Mutating a minibinder against a Pedobacter isomerase

The starting design was a 93-residue minibinder that laid its third and fourth helices against a helix and the flanking loops of an isomerase from Pedobacter.

Target sequence: MKTIEESITQYGHAWNVQGLENIKTALEDCWIQQSTYVDTQNEMVKGIDGLASLINGFHHVAPGHTLRQLSKVDFHHNCGRFKWENIGPNGDKMEGMDYFEYNDDNQITCIVGFFGPFTNL

Starting binder: MKVKRDFSDPEFLREYLEELKEVIRDYLEDGEASPEEILEEIYRDFKEYGLTEGKDSLGIGFNLIPQVEGDPEKQRRALKYLLELSEEWLEEN

Predicted structure:
Amino acid sequence: MKTIEESITQYGHAWNVQGLENIKTALEDCWIQQSTYVDTQNEMVKGIDGLASLINGFHHVAPGHTLRQLSKVDFHHNCGRFKWENIGPNGDKMEGMDYFEYNDDNQITCIVGFFGPFTNL
Amino acid sequence: MKVKRDFSDPEFLREYLEELKEVIRDYLEDGEASPEEILEEIYRDFKEYGLTEGKDSLGIGFNLIPQVEGDPEKQRRALKYLLELSEEWLEEN
């Protein structure tokens, strides 16, 4: 049975896949038609088609960027968080954090992304 | 009718995308226009005429415009992508 950690790993992999249909295929086991994604720069997108189109568009405007997971997945009660890093072709780095929700089949149903490190008081 | 048209009317969207296609192609060929000004106009049109945001590739292409503000190289890539999306929509509709 797939764990939520494995679903998050598959989700992260989908951001590094090229081509719209390949991205859709990469999302099939971890994302559903009711799932939503939103972040600091993007209005909410819905379903596999919505997220795959967002990822594909990102590859077109920012080619050579890759994304990797920086932290273990921290989760409880069908929600969680993890840190990630975007690495550009010149080695420029930007970190962020996702809040997520998941269902009892360990499919991701919601991601809310936040860019940049937390600001200290 | 005398009602103001918007992108829920597929013939209006077709007319818009046919014209947009030529604007982008002219920019890519000649390279003298400001990609930022072209994208700003597209963004205003999408907001005014109500493309379906977040539901299809064309609407999501619209979400790319704020991400490329101030970056002419990314703006050029965004225009190429919007051209591709426009061509795909026109081919299917």

Every structure and effect described here was computed from a prediction of the interface, and none was measured.

On the binder's third helix, S57 hydrogen-bonded to target S53 and Q67 to target N42, while I60, L64 and V68 formed a nonpolar ridge running from target V45 to V61. On the fourth helix, R77 hydrogen-bonded to the backbone of target V61, and Y81 to target N56.

The first variant combined I60V and R77Y. I60 had rested against target V45, G50, S53 and L54, and R77 against target H60, V61 and P63. The pair was predicted to impair binding, so the start remained the working design. V60 reached only target S53, and Y77 kept target V61 and P63 but lost the backbone hydrogen bond. Either change could have been responsible.

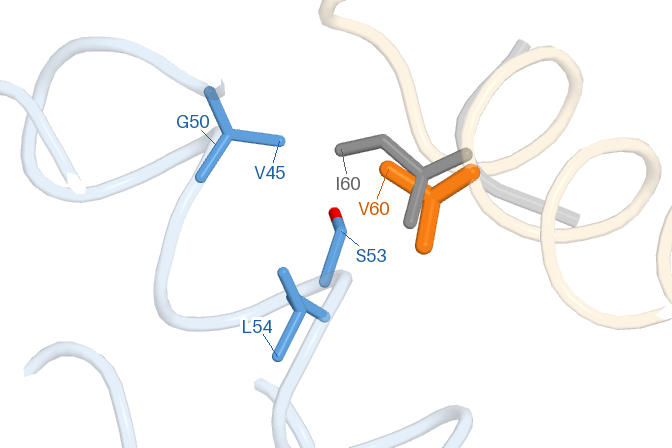
I60V beside target V45, G50, S53 and L54, with the old side chain in gray, the new one in orange and target residues in blue. Only one of the repeated predictions is pictured each time, with dashes for its possible hydrogen bonds; the text follows the consensus of the predictions, so the two can differ.

Next came L64I with K74L. L64 had covered target G57 and V61, while K74, on the fourth helix, grazed target V61 and A62. Predicted affinity fell sharply, and both mutations were dropped. The variant could not be placed reliably on the target, leaving no contacts to explain the result.

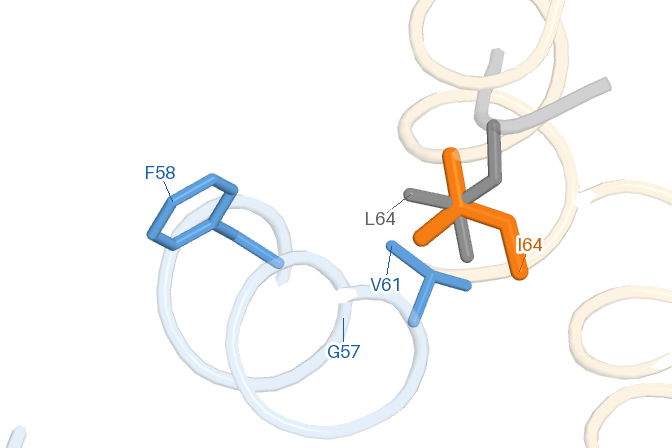
L64I with target G57, F58 and V61.

G54I and K55T altered the loop before the third helix, where G54 had skimmed target K46 and G50 and K55 had no lasting contact. Predicted affinity rose, and this became the working design. I54 found no stable partner and T55 only brushed target G50, so the contacts do not explain the gain. Replacing glycine may have made the loop less floppy.

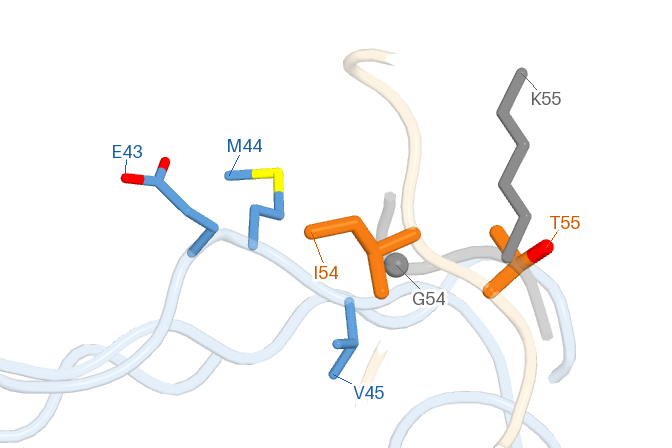
G54I and K55T with target E43, M44 and V45.

L64I was then paired with R77H. The leucine had lain on target G57 and V61, and the arginine on target H60, V61 and P63. This was predicted to impair binding severely and was discarded. I64 kept the same partners, but H77 touched only target P63, and binder S57 lost its bond to target S53. The missing bond to the target V61 backbone is a plausible cause, though isoleucine may also have fitted poorly.

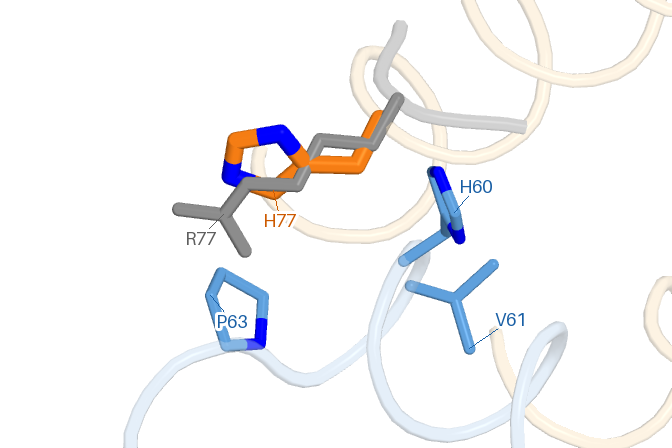
R77H with target H60, V61 and P63.

I60A alone trimmed a side chain that now sat on target S53 and L54. It was predicted to improve binding and was carried forward. A60 touched only target S53, but the binder's loop engaged: E53 met target K46, and I54 settled on target V45 and formed a backbone-to-backbone hydrogen bond with target K46. The smaller residue probably let the loop move in.

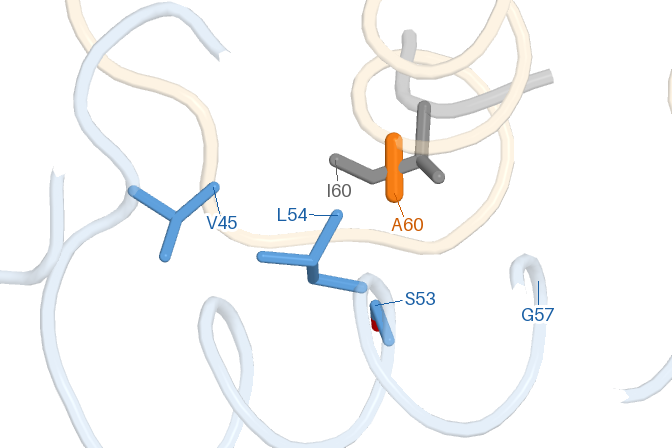
I60A among target V45, S53, L54 and G57.

The next variant carried D56L and N63Q. D56 had grazed target S53, while N63, on the third helix, hydrogen-bonded to target N42 and the backbone of target E43. Predicted affinity fell steeply, and neither was kept. L56 reached target D49, Q63 held target E43 but lost N42, and the loop gave up side-chain contacts with target V45 and K46. Glutamine may have been too long to make both bonds.

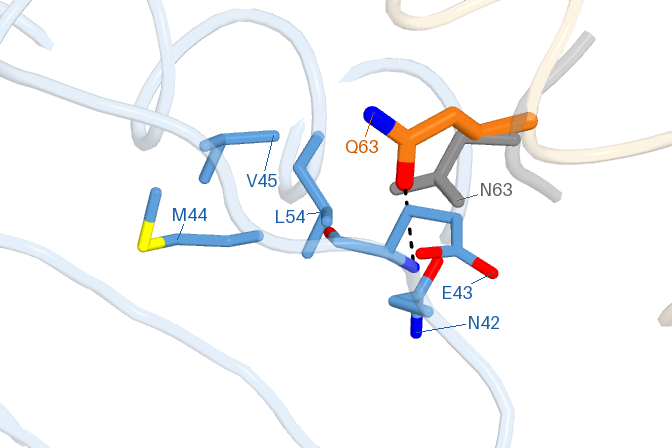
N63Q with target N42, E43, M44 and V45.

T55R and K74M replaced a threonine lightly touching target K46, D49, G50 and S53 and a lysine resting on target A62. Predicted affinity was essentially unchanged, so the working design stood. R55 lay against target K46, bringing two positive charges together, and M74 covered target V61 and A62. Added packing and repulsion may have cancelled, or both may have mattered little.

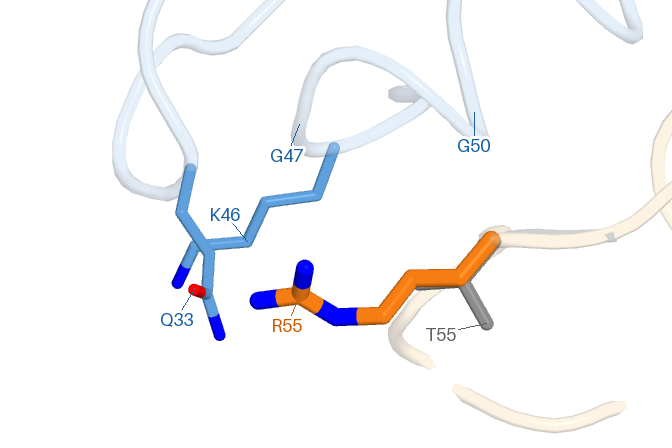
T55R near target Q33, K46, G47 and G50.

N63M and L64E changed neighbours on the third helix. N63 had bonded to target N42 and E43, and L64 now sat on target L54, G57 and F58. A large fall in predicted affinity ruled the pair out. M63 touched target E43 and V45 without the hydrogen bonds, and E64 put a carboxylate on the leucine's nonpolar patch. Both were probably costly, since a charge pays for shedding water when no partner awaits it.

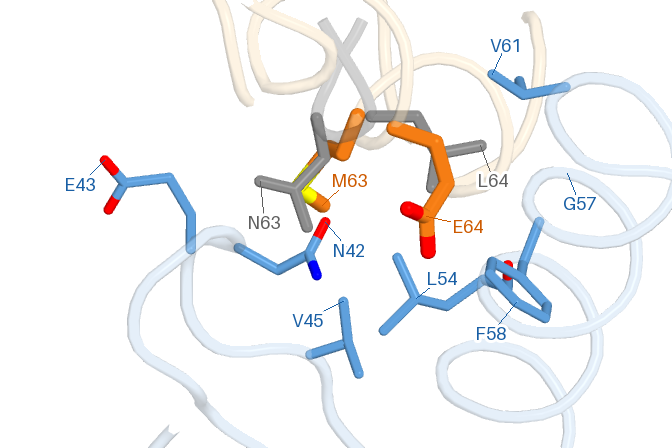
N63M and L64E with target N42, E43, L54, G57 and F58.

E53K came with A60I. Binder E53 had formed a salt bridge with target K46, and A60 had touched target S53. The combination was predicted to impair binding greatly and was set aside. K53 made no lasting contact, I60 only grazed target S53, and binder I54 lost its hold on target V45 and K46. Charge repulsion, restored bulk or both could have dislodged the loop.

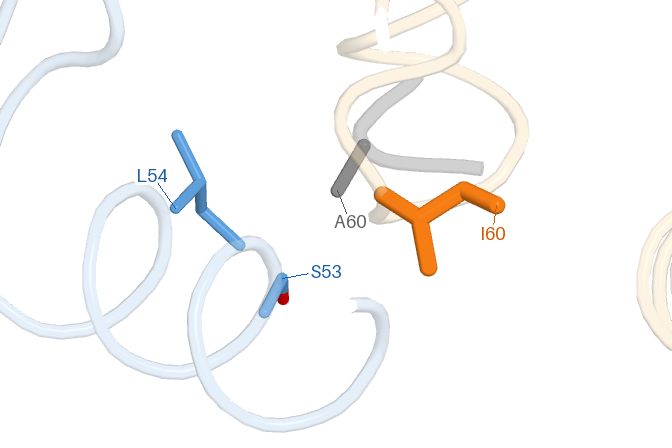
A60I with target S53 and L54.

T55V and K74L followed, with T55 sitting loosely by target K46, D49, G50 and S53, and K74 on target A62. Predicted affinity dropped a long way, and the working design stayed. V55 remained peripheral and L74 shifted onto target V61, while N63 lost its bond to target N42 and R77 its bond to target V61. This suggests that the whole binder shifted, though which mutation moved it is unclear.

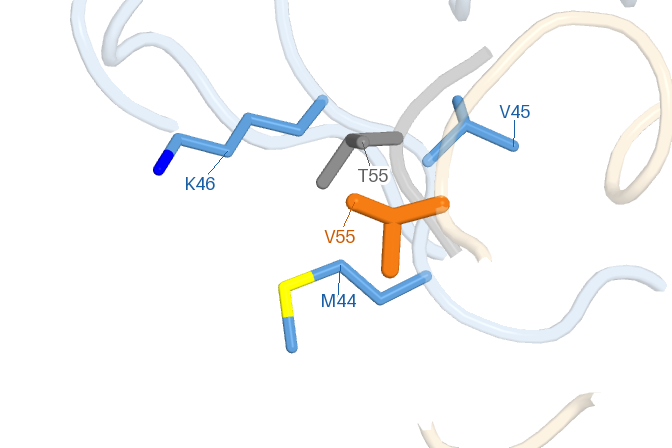
T55V near target M44, V45 and K46, with the old binder laid onto the new pose.

R77Q was tried alone, replacing the arginine that bonded to the backbone of target V61 and leaned on target V61 and P63. It was predicted to impair binding heavily and was not adopted. Q77 merely brushed target H60 and V61, and hydrogen bonds to target S53 and N42 disappeared too. The bond from position 77 seemed to help seat the rest of the interface.

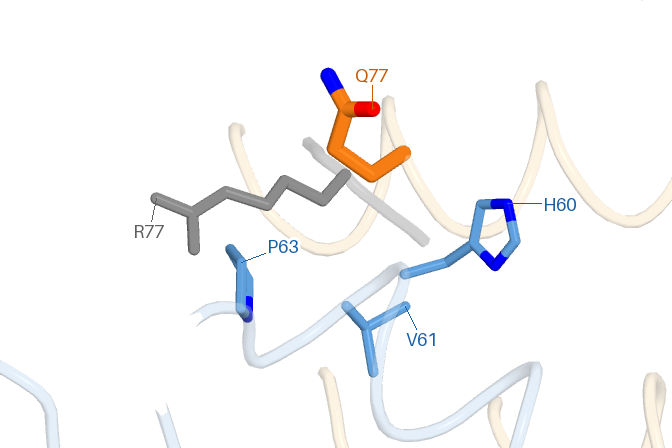
R77Q with target H60, V61 and P63.

I54G restored the original glycine where isoleucine now touched target E43 and V45 and paired with the backbone of target K46. Predicted affinity fell markedly, so I54 stayed. G54 had no stable contact, and binder E53 lost its salt bridge to target K46. Glycine can make the same backbone bond, so the isoleucine side chain probably held the loop in position for it.

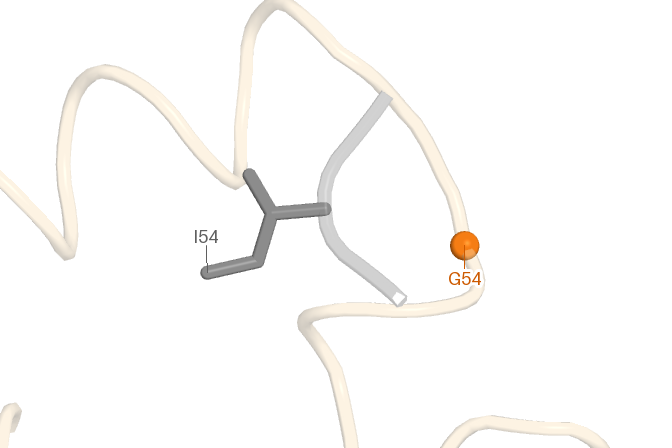
I54G with the old binder laid onto the new pose and no target residue near enough to draw.

K74R exchanged one positive residue for another beside target A62. Predicted binding held about level, and lysine was retained. R74 hydrogen-bonded to target H65, but at the rim of the interface that bond may have been worth little more than one to water.

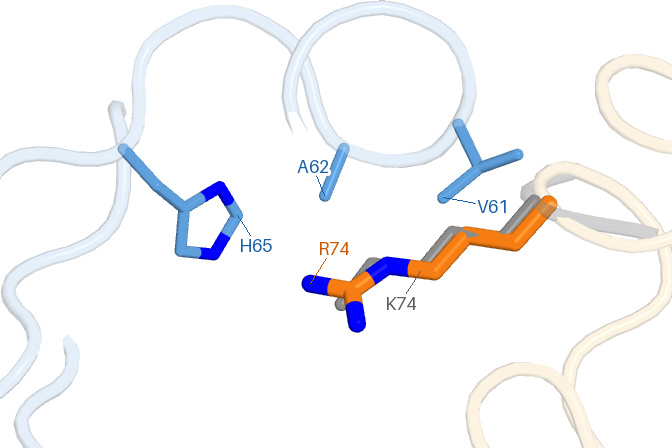
K74R with target V61, A62 and H65.

D30E and I54T were made together. D30, on the first helix, had no regular partner, whereas I54 engaged target E43, V45 and K46. The variant was predicted to impair binding substantially and was dropped. E30 stayed unengaged, T54 kept target V45 and the backbone bond but lost target E43, and N63 lost its bond to target N42. The smaller, more polar threonine is the likelier cause, although it was not tested alone.

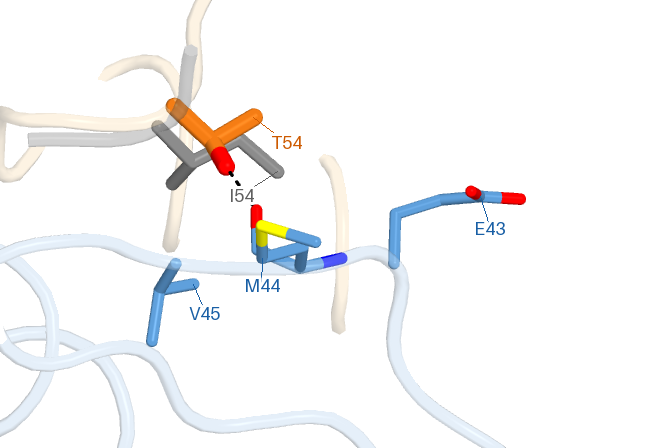
I54T with target E43, M44 and V45.

E53V and R77N changed the salt-bridge partner of target K46 and the arginine that held target V61 and P63. Predicted affinity rose, and both entered the working design. V53 lay against target K46, and N77 preserved the bond to the backbone of target V61. Binder I54 added a backbone bond with target M44, and K74 bonded to target H65. Asparagine apparently placed its amide where glutamine could not, and valine may have favored an extended loop, but their shares cannot be separated.

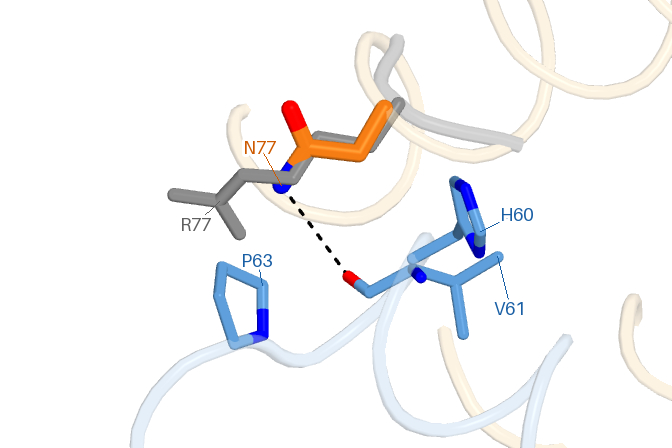
R77N with target H60, V61 and P63.

D56I and S57D came next, at the start of the third helix. D56 had grazed target S53, and S57 had shared a backbone hydrogen bond with it. Predicted affinity fell sharply, and neither was retained. I56 only skimmed target G50 and S53, and D57 still bonded to target S53, but the binder lost contacts with target E43, M44 and K46. The turn into the helix may have been distorted.

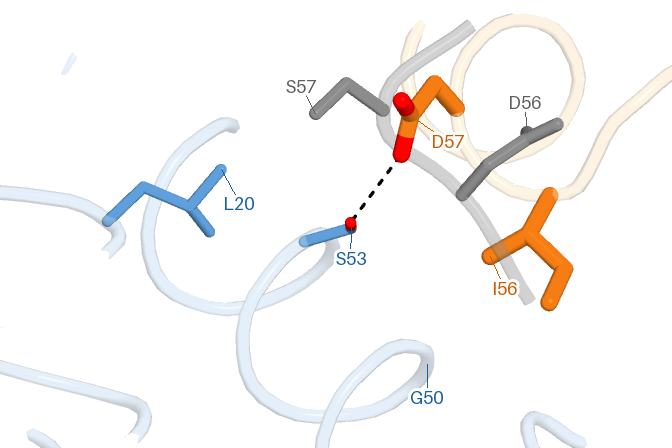
D56I and S57D with target L20, G50 and S53.

N63Q by itself lengthened the side chain bridging target N42 and E43. It was predicted to impair binding severely, so asparagine stayed. Q63 again kept the backbone bond to target E43 and lost target N42. With the amide chemistry unchanged, the extra methylene was the likely problem.

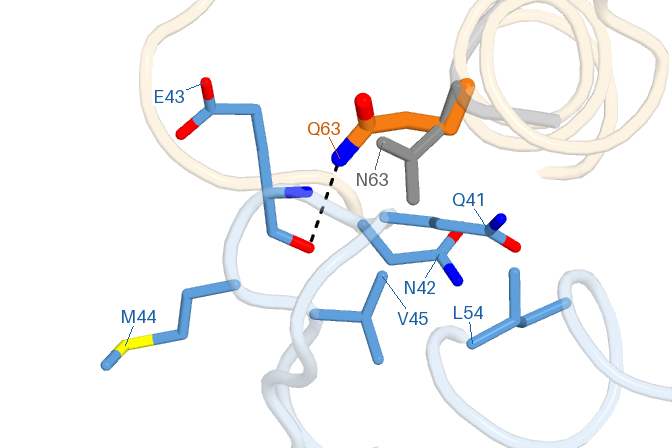
N63Q with target Q41, N42, E43 and V45.

K47Y replaced a lysine on the second helix that formed a salt bridge with target E43. The fall in predicted affinity was large, and K47 was kept. Y47 found no steady partner, and binder K74 let go of target H65. The charge pair probably helped anchor one edge of the interface.

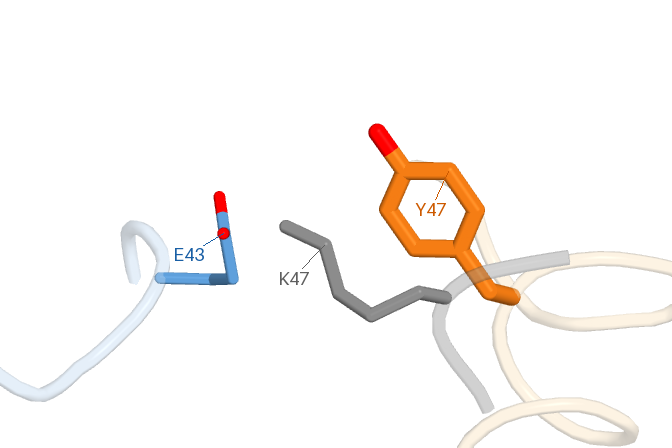
K47Y with target E43.

K47H and S57T changed that same lysine facing target E43 and the serine bonded to target S53. Together they were predicted to impair binding greatly and were rejected. H47 only grazed target E43, and although T57 touched and bonded to target S53, V53 lost target K46 and K74 lost target H65. Histidine, shorter and mostly neutral, was probably a poor substitute, though threonine's branching may have contributed.

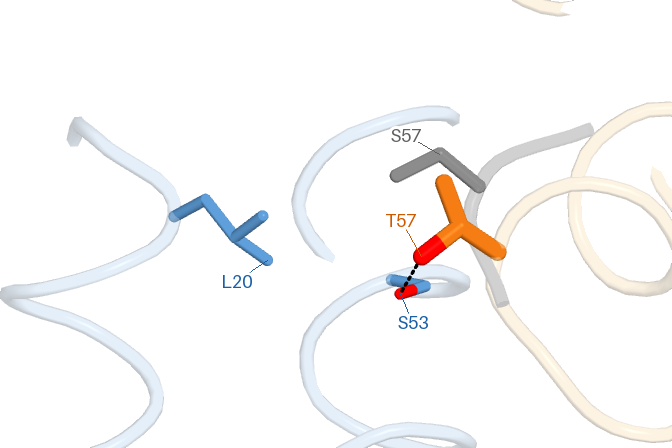
S57T with target L20 and S53.

The best design overall carried E53V, G54I, K55T, I60A and R77N, and its predicted binding was far better than that of the start.

Final binder: MKVKRDFSDPEFLREYLEELKEVIRDYLEDGEASPEEILEEIYRDFKEYGLTVITDSLGAGFNLIPQVEGDPEKQRNALKYLLELSEEWLEEN

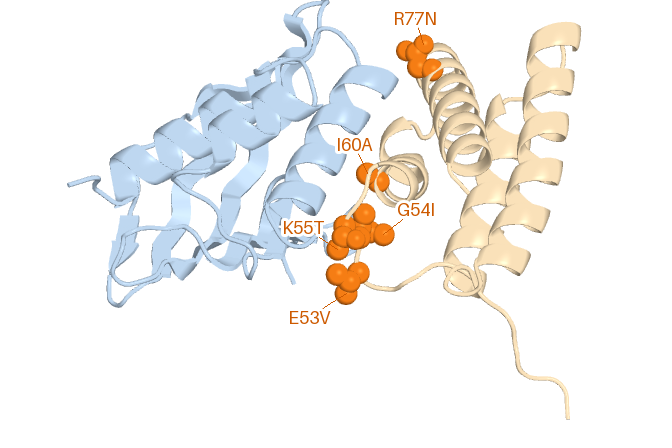
The final complex, with the target in pale blue, the binder in pale orange and side chains that differ from the start as orange spheres.

For this target, the predictions favor a binder loop that pairs with the backbone of target M44 and K46, supported by isoleucine at binder position 54 and a small alanine at 60. They favor asparagine at 63 to bridge target N42 and E43, lysine at 47 opposite target E43, and leucine at 64 over target L54, G57 and F58. Position 77 did best with a donor able to reach the backbone of target V61, as arginine and asparagine did. Binder S57 bonded to target S53, and binder Q67, V68, A78 and Y81 completed the packing. Position 53 accepted glutamate or valine beside target K46, and 74 tolerated arginine and apparently methionine.

The predictions argue most directly against glycine at 54, isoleucine at 60, glutamine at 63 or 77, and tyrosine at 47. Paired mutations also cast doubt on lysine at 53, threonine at 54, large nonpolar residues at 56, replacing serine at 57, glutamate or isoleucine at 64, and leucine at 74. Side-chain length appeared to matter as much as chemical class, so even a conservative swap deserves a check on the far side of the interface.